# Reading a Nanobody's Grip on BOLA2, One Replacement at a Time

The target, protein BOLA2 from Mesangiospermae, the main group of flowering plants (possibly one domain of it): MGVTKEQVESSLKSKMNPSHLEVIDTSGGCGASFAIEIVSEQFEGKRLLERHRLVNGALEEEMKEIHALSIKKALTPEQWKQQQEPEKSNTAA
The starting binder, a nanobody: QVQLVETGGGLVQPGGSLRLSCAASGFDFSKRYVGWARQVPGKGLEWVSYIYLHAFKYYQDSVKGRFTISRDNAKSTVYLQMNSLKPEDTAVYYCATDNGPYPYGDDDWSWGQGTQVTVSS

Predicted starting complex, target first:
């Protein structure tokens, strides 16, 4: 019995109200390991550790079943936009 | 009383390895964020790595792939295995654990006394 990707997504959506969310099952679909990219206004004014505490808090129940969790990105919408603009500039196609 | 005692620091050549240990007492070790911050000369305090419960781990970009954090809840000890050390890793390394959900960010943590790591030829 693993935690589904959809369950992780649902908890993050309901508690963090993200403008961008990507949840990757890094265990090949077994629901044991996840990597997260999340963009939320709730991160405004917060340092990285505090952002991680918000995400881990939102996943309090799921964490009981998850073996490995990493957060690849925890950004404000402004930070996310800044990253997209350099990538857009470099995409000549 | 929260107590954190670091050991394992020292002088090492570039490319070498050290294993830091932090023995913890006075709190429910298994339920807290525990990790390592470092004070680099001329810079402020920065997070290196921390672990929450059994699953969540964070590594600063400059140490990913070289450092590994682990915990042993039976011994109330957190470890930082530091491989492929660089002169830039020279710092005082502090063990830390959060004190709970308080309004102060960095001020809501308990800290050890620190252990010096010096990476030099």
């Amino acid at each position: 019995m693993g935690v589904t990707k959809e369950q992780v997504e649902s908890s993050l959506k309901s508690k963090m109200n993200p403008s961008h969310l990507e949840v990757i099952d890094t265990s090949g679909g077994c629901g044991a390991s996840f990597a997260i990219e999340i963009v939320s206004e709730q991160f405004e004014g917060k340092r990285l550790l505090e952002r991680h505490r918000l995400v881990n808090g939102a996943l309090e129940e799921e964490m009981k079943e998850i073996h490995a969790l990493s957060i690849k990105k925890a950004l404000t919408p402004e930070q996310w936009k800044q990253q997209q603009e350099p990538e857009k500039s470099n995409t000549a196609a | 009383q929260v107590q954190l005692v670091e050991t394992g620091g020292g002088l090492v050549q570039p490319g070498g390895s050290l294993r830091l240990s932090c023995a913890a007492s006075g709190f429910d070790f298994s339920k807290r964020y525990v990790g390592w911050a470092r004070q680099v000369p001329g810079k402020g305090l920065e997070w290196v790595s921390y672990i929450y419960l059994h699953a969540f781990k964070y590594y600063q970009d400059s140490v990913k792939g070289r450092f590994t954090i682990s915990r042993d809840n039976a011994k109330s000890t957190v470890y930082l295995q530091m491989n492929s050390l660089k002169p830039e890793d020279t710092a005082v390394y502090y063990c830390a654990t959060d004190n709970g959900p308080y309004p102060y960010g960095d001020d809501d943590w308990s800290w050890g006394q620190g252990t010096q790591v010096t990476v030099s030829s």

## The site

The nanobody met a patch built from two parts of the target. One was helical, with L48, L49, H52, R53, N56 and M63. The other ran from the loop residues I66 and H67 into a strand holding A68, L69 and I71.

Most of the binder's contacts came from CDR2. There F56 sat among H52, N56, L69 and I71 of the target, while A55 paired backbone to backbone with L69. Y50 and Y58 covered L48, L49 and H52, Y52 lay against N56, L53 touched M63, and the side chain of H54 hydrogen-bonded to the backbone of I66. From CDR1, Y33 reached R53 and N56. From CDR3, D98 formed a salt bridge with R53, and W109 joined the framework residue W47 on L49.

Numbering simply ran along each chain, so both proteins had a residue 53, and I will say whose is meant. Every structure here, and every verdict on binding, was computed by a model; nothing was measured.

## The strand and its neighbors

Round 1 combined Y33T + A55P + G100I, touching all three CDRs. The model predicted that this trio greatly weakened the interface with the target, so the starting design remained the best design so far. Y33 had contacted R53 and N56, A55 had covered I66, H67 and A68 while pairing with L69, and G100 had touched nothing steadily. The variant could not be placed with confidence, so its new contacts were unreadable. Proline's rigid ring may have suited the backbone pairing at 55 poorly, but the three effects could not be separated.

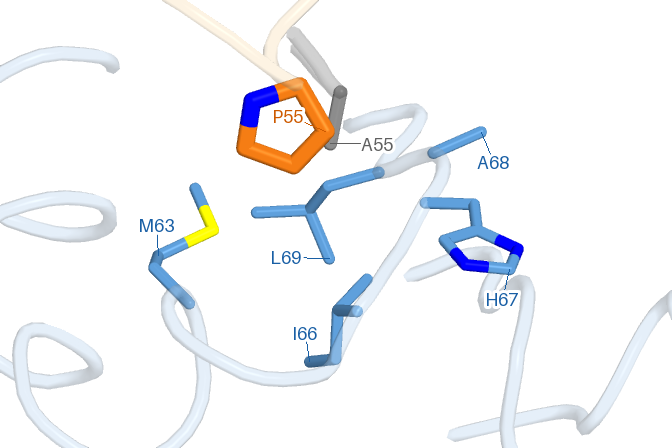
Close-up of A55P, with the old side chain in gray, the new one in orange and the target's M63, I66, H67, A68 and L69 in blue. Throughout, dashed lines are the polar contacts of just the one model drawn; only those that persist from model to model count as bonds in the text.

Round 2 combined Y33W in CDR1 with Y52Q + F56L in CDR2. Relative to the best design so far, predicted binding deteriorated sharply, and the start was kept. Y33 had offered both packing and a hydrogen bond, Y52 had rested on N56, and F56 had filled the space between helix and strand. No trustworthy arrangement emerged for the variant. Two of the replacements removed an aromatic ring from CDR2, a plausible loss, though the round could not say which change mattered.

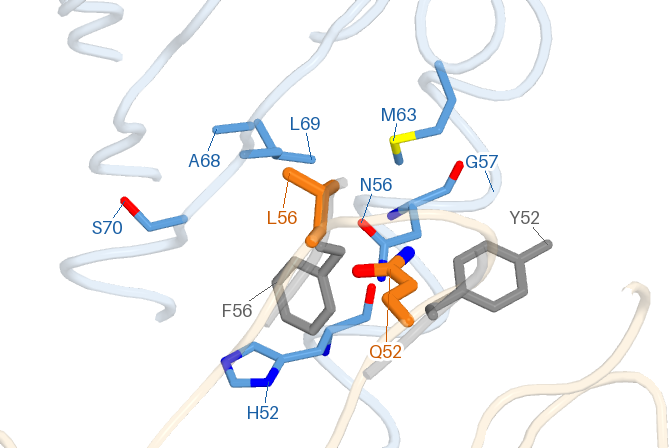
Close-up of F56L and Y52Q, the variant laid onto the earlier design's pose, with H52, N56, M63 and L69 among the target residues drawn.

Round 3 combined L53W + F56L in CDR2 with D98E in CDR3. In this variant, the interaction with the target was predicted to be greatly weakened, and the start stayed in place. L53 had touched M63, F56 had packed on H52, N56, L69 and I71, and D98 had paired with the target's R53. The model again gave no reliable pose. Glutamate kept the negative charge of D98, so charge loss was not an obvious culprit, but the blame stayed shared among all three.

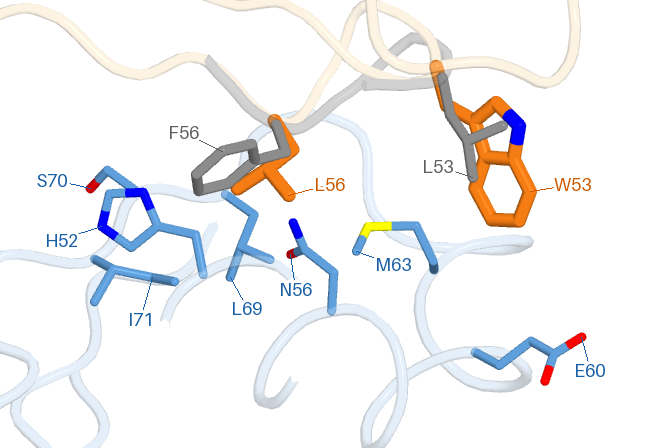
Close-up of F56L and L53W, the variant laid onto the earlier design's pose, with H52, N56, E60, M63, L69 and I71 among the target residues drawn.

## The corner at M63

Round 4 made a single replacement in CDR2, L53F. The L53F variant looked, by prediction, like a worse binder than the best design so far, so L53 was retained. Leucine had packed on M63, and phenylalanine did the same. The listed contact therefore did not explain the drop; the bulkier, flatter ring may simply have fitted less well in that corner.

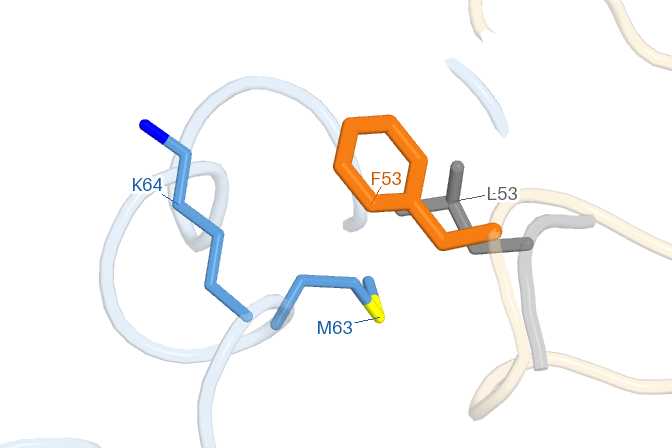
Close-up of L53F, with the target's M63 and K64 drawn.

Round 5 combined Y50L + A55V in CDR2 with D106W in CDR3. The model predicted a much weaker interface with the target, and the start was still the design to beat. Y50 had packed on L49 and hydrogen-bonded to H52, A55 had lined the I66 to L69 stretch, and D106 had made no steady contact. The new pose was too uncertain to interpret. Leucine could not replace the hydrogen bond from tyrosine's side chain, which may have hurt, but valine and tryptophan had arrived at the same time.

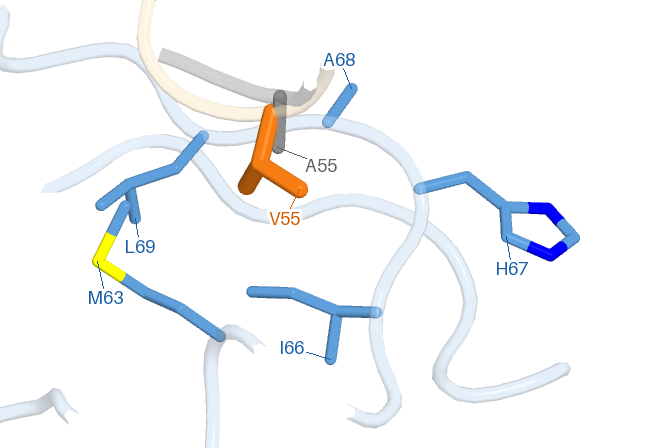
Close-up of A55V, with the target's M63, I66, H67, A68 and L69 drawn.

Round 6 made a single replacement in CDR2, L53R. Relative to the best design so far, predicted binding improved, and the L53R design took over as the reference. The old leucine had packed on M63, and the new arginine packed on M63 too. Arginine brought a longer side chain and a positive charge, yet the contacts showed no new partner for either, so they left the gain unexplained.

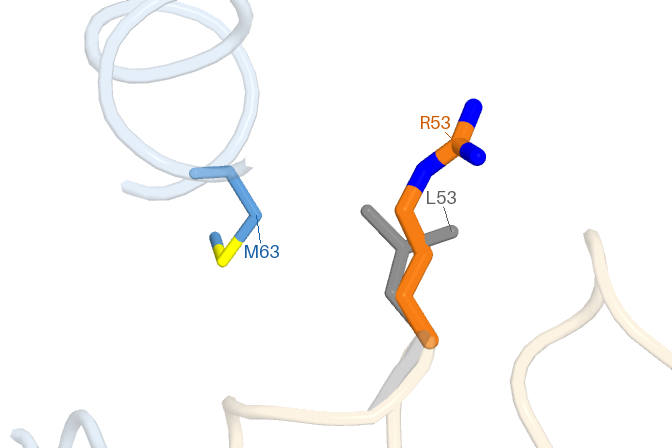
Close-up of L53R, with the target's M63 drawn.

## Between helix and strand

Round 7 combined Y50H + Y58R in CDR2 with D98E in CDR3. In this variant, the interaction with the target was predicted to be greatly weakened, so the L53R design was kept. Y50 had served L49 and H52, Y58 had covered L48 and H52, and D98 had held the target's R53. None of the replacements could be positioned confidently. Trading two tyrosines for a smaller ring and a charged chain probably gave up nonpolar cover over the leucines, though D98E remained a possible contributor.

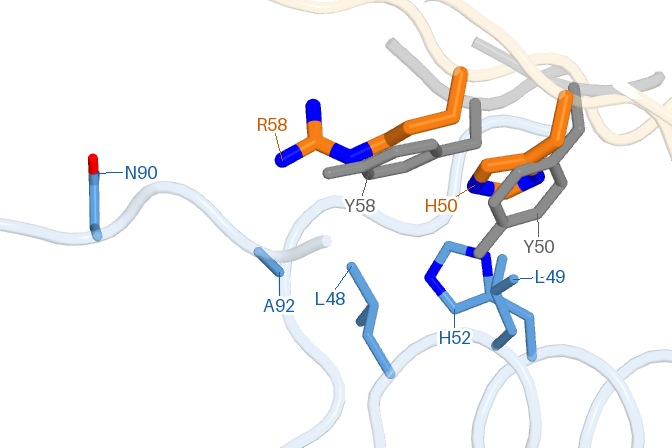
Close-up of Y50H and Y58R, with L48, L49 and H52 among the target residues drawn.

Round 8 made a single replacement in CDR2, F56Q. The F56Q variant looked, by prediction, like a far worse binder than the best design so far, and F56 stayed. Phenylalanine had packed on H52, N56, L69 and I71, while glutamine yielded no dependable pose. Here only one residue had changed, so the predicted loss belonged to it. A polar, non-aromatic chain was likely a poor substitute in a place lined partly by leucine and isoleucine.

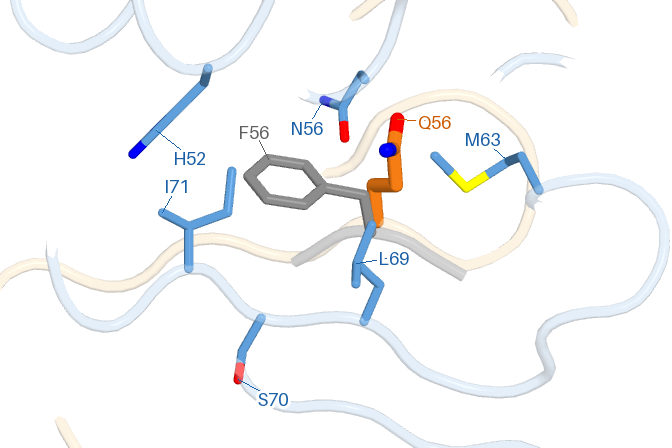
Close-up of F56Q, the variant laid onto the earlier design's pose, with H52, N56, M63, L69, S70 and I71 of the target drawn.

Round 9 combined F56A in CDR2 with G105H + D106G in CDR3. The model predicted that the set greatly weakened the interface with the target, and the L53R design held its place. F56 had made its usual broad contact, G105 had lightly grazed E50 and R53 of the target, and D106 had formed a salt bridge with R47. The variant's pose was unreliable. Alanine was probably too small to fill phenylalanine's space, and glycine could not carry D106's charge; the round did not weigh one against the other.

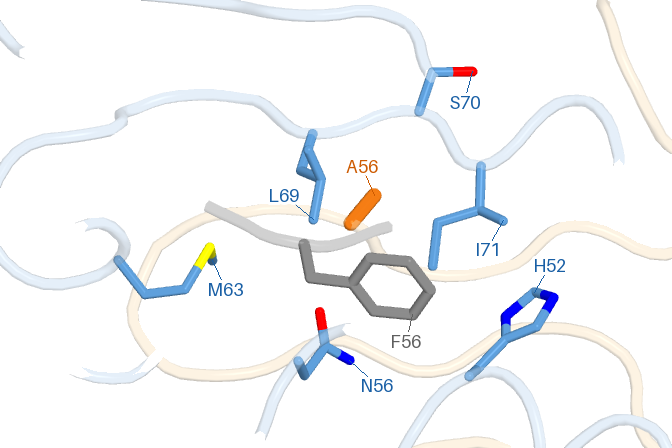
Close-up of F56A, with H52, N56, M63, L69, S70 and I71 of the target drawn.

## Positions 53 and 55, facing E60 and the strand

Round 10 combined A55V in CDR2 with N99D + P101S in CDR3. Relative to the best design so far, predicted binding improved, and this triple variant, still carrying R53, became the new reference. A55 had packed on I66 and paired with L69. V55 kept the pairing and packed on I66, H67, A68 and L69. N99 had made no steady contact and neither did D99, while P101 had only brushed the target's R53 and S101 lost even that. The hydrogen bond from H54 to the backbone of I66 also disappeared. Valine's larger nonpolar side chain was a reasonable candidate for the gain, but the three changes were never separated.

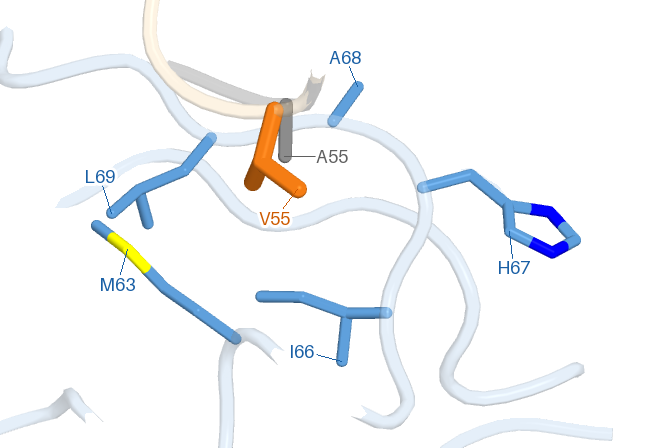
Close-up of A55V, with the target's M63, I66, H67, A68 and L69 drawn.

Round 11 made a single replacement in CDR2, R53G. In the R53G variant, the interaction with the target was predicted to be weakened, so the binder's R53 was kept. In the current pose that arginine had formed a salt bridge with the target's E60. Glycine made no steady contact, although neighboring V55 now packed on M63. With no side chain, glycine had nothing to offer either E60 or M63, which probably accounted for the decline.

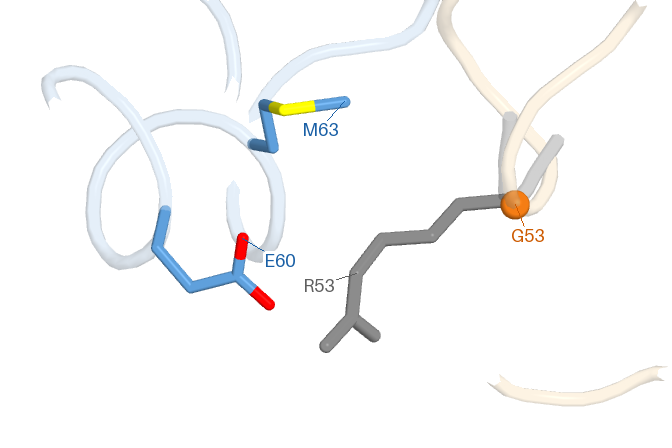
Close-up of R53G, with the target's E60 and M63 drawn.

Round 12 combined Y50S + Y52L in CDR2 with G105K in CDR3. The variant looked, by prediction, like a far worse binder than the best design so far, and the round 10 design was kept. Y50 had packed on L49 and bonded to H52; S50 only skimmed L49. Y52 had packed on N56 and M63 and bonded to E60; L52 kept the packing but lost the bond. K105 came near the target's R53, a meeting of two positive charges. Elsewhere, Y33 lost L49, the binder's R53 lost E60, and K57 lost its backbone pairing with L69. V55 gained M63 and Y104 gained R53. The losses of polar bonds fitted the result, without singling out one replacement.

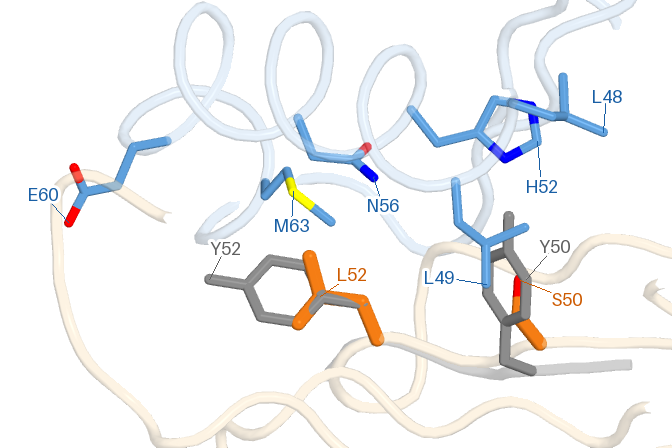
Close-up of Y52L and Y50S, with L48, L49, H52, N56, E60 and M63 of the target drawn.

Round 13 combined Y50R + F56Y in CDR2 with D106E in CDR3. The model predicted a greatly weakened interface with the target, and the round 10 design stood. Y50 had held L49 and H52, F56 had touched H52, N56, L69, S70 and I71, and D106 had no steady partner in this pose. The model could not settle on an arrangement for the variant. Arginine's charge may have sat badly against L49, but F56Y was an equally open suspect.

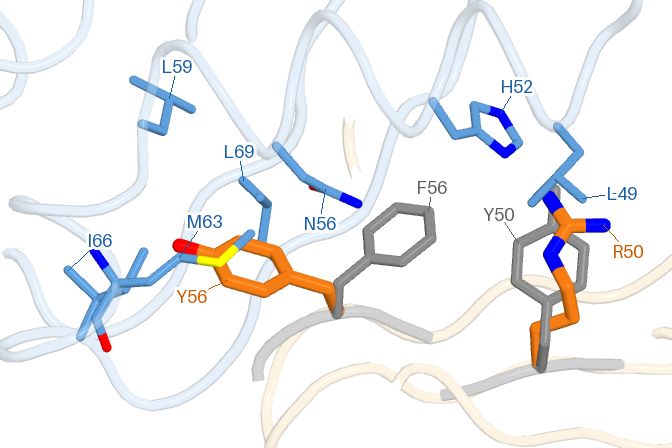
Close-up of F56Y and Y50R, the variant laid onto the earlier design's pose, with L49, H52, N56, M63 and L69 among the target residues drawn.

Round 14 made a single replacement in CDR2, R53L. Relative to the best design so far, predicted binding persisted about unchanged, and arginine was retained. The salt bridge with E60 was gone, leucine had only a light touch on M63, and V55 picked up packing there. Because leucine matched arginine where glycine had not, a side chain of some length seemed to matter more here than the salt bridge itself.

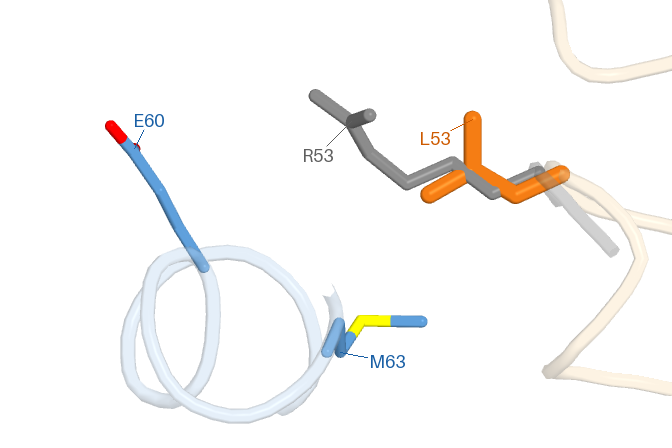
Close-up of R53L, with the target's E60 and M63 drawn.

## CDR3 and the target's R53

Round 15 combined D98T + Y102T + G105K, all in CDR3. In this variant, the interaction with the target was predicted to be greatly weakened, and the round 10 design was kept. D98 had packed on R53 and formed a salt bridge with it; T98 managed only a hydrogen bond. Y102 had packed on the same arginine, and T102 merely grazed it. K105 lightly touched E50 and R53, while D106 gained a salt bridge with R47 but sat near the like charge of E50. Losing a negative charge and an aromatic ring around R53 was the likeliest reason, with the shares unknown.

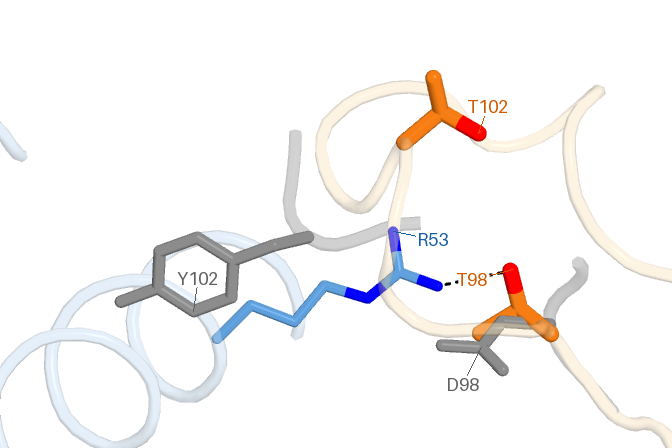
Close-up of Y102T and D98T, the old binder laid onto the new pose, with the target's R53 drawn.

Round 16 combined Y50I in CDR2 with D98E + S101E in CDR3. The variant looked, by prediction, like a far worse binder than the best design so far, so nothing was carried forward. Y50 had packed on L49 and bonded to H52, and I50 kept no steady contact. E98 preserved the salt bridge with R53 but not the packing, and position 101 was without steady contact before and after. The clearest visible loss was at 50, where isoleucine had no polar group to bond with H52, yet D98E could also have contributed.

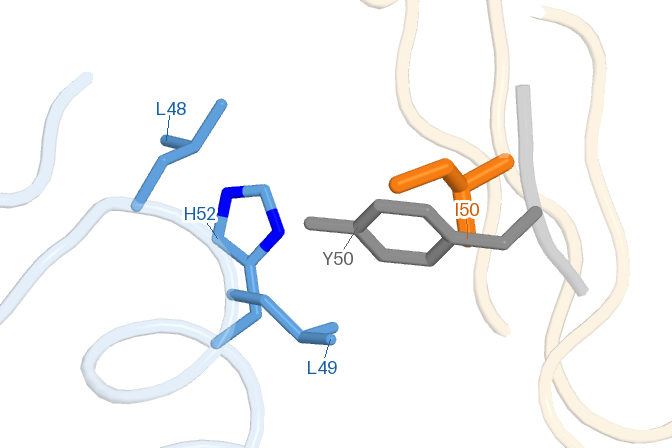
Close-up of Y50I, with L48, L49 and H52 of the target drawn.

## F56 and the edge of CDR3

Round 17 made a single replacement in CDR2, F56Q, now in the round 10 design. The model predicted that it greatly weakened the interface with the target, so F56 remained. The phenylalanine had packed on H52, N56, L69, S70 and I71, and glutamine again gave no secure pose. The same exchange had failed in the earlier background, which supported the same inference: a polar chain suited this largely nonpolar space badly.

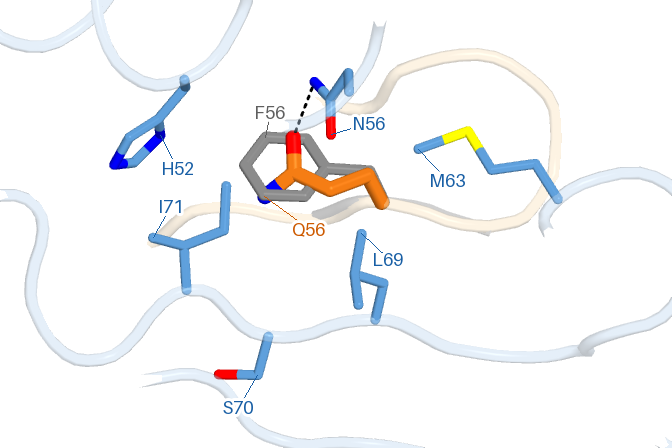
Close-up of F56Q, with H52, N56, M63, L69, S70 and I71 of the target drawn.

Round 18 made a single replacement in CDR3, Y104K. Relative to the best design so far, predicted binding persisted about unchanged, and Y104 was kept. Neither tyrosine nor lysine made a steady contact with the target. That probably explained why so large a change in chemistry had so little predicted effect.

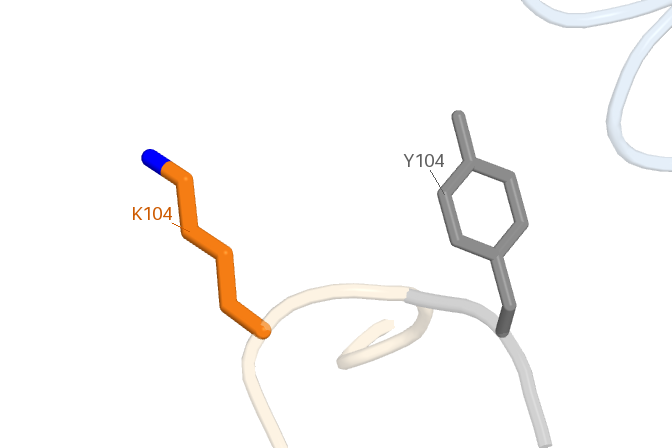
Close-up of Y104K, the old binder laid onto the new pose, with no target residue close enough to be drawn.

Round 19 made a single replacement in CDR2, F56Y. In the F56Y variant, the interaction with the target was predicted to be greatly weakened, and phenylalanine held its place. Tyrosine still packed on H52, N56, L69 and I71, and even gained a hydrogen bond to H52. It lost contact with S70, and K57 lost its backbone pairing with L69. The added hydroxyl was probably unwelcome in this space, and one new bond did not make up for it.

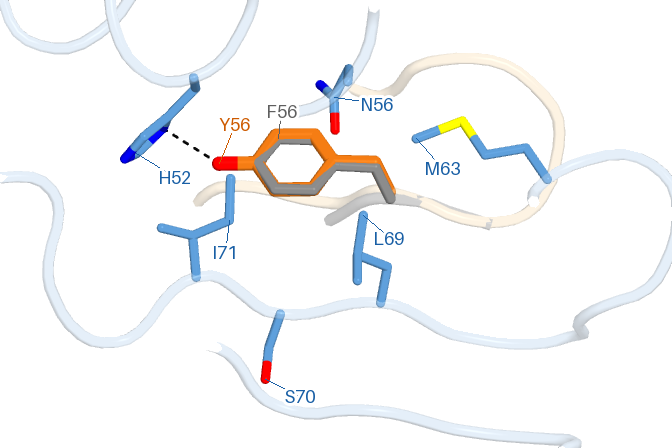
Close-up of F56Y, with H52, N56, M63, L69, S70 and I71 of the target drawn.

The overall best was therefore the round 10 design, which differed from the start by L53R + A55V + N99D + P101S. It was predicted to bind better than the start, with moderate confidence in its modelled interface.

The final design: QVQLVETGGGLVQPGGSLRLSCAASGFDFSKRYVGWARQVPGKGLEWVSYIYRHVFKYYQDSVKGRFTISRDNAKSTVYLQMNSLKPEDTAVYYCATDDGSYPYGDDDWSWGQGTQVTVSS

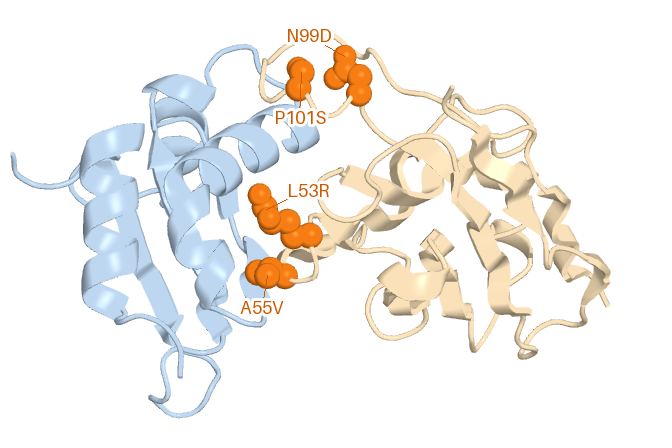
The whole final complex, with the target in pale blue, the binder in pale orange and the side chains that differ from the start shown as orange spheres.

## What this target wants from a binder

The predictions favored phenylalanine at 56 above all. It filled the space between H52 and N56 on the helical side and L69 to I71 on the strand. Glutamine and tyrosine each failed there alone, so both a polar chain and an added hydroxyl were best avoided. Leucine and alanine fell only in company, which left their own cost uncertain.

Next door, position 55 favored a small nonpolar residue that kept the backbone pairing with L69. Valine appeared in the winning combination but also in a losing one, so its benefit was likely rather than proven. Proline looked risky, again only from a combined round.

At 53, arginine and leucine were both serviceable in the final background, although arginine had been predicted better in the original one. Glycine and phenylalanine were predicted worse, so the advice was a flexible side chain of some length rather than a bare backbone or a bulky ring.

Tyrosine at 50 offered nonpolar cover for L49 and a hydrogen bond to H52. Every round that replaced it fell sharply, but always with other changes, so keeping it was prudent rather than demonstrated. The same caution covered Y33, Y52 and Y58. W47 and W109, both on L49, were never tested.

In CDR3, the target's R53 appeared to want a negative charge at 98 and an aromatic neighbor at 102. Aspartate was the safer choice at 98, since glutamate appeared only in losing combinations. Position 104, which had no steady contact, tolerated lysine and looked like the freer place to vary.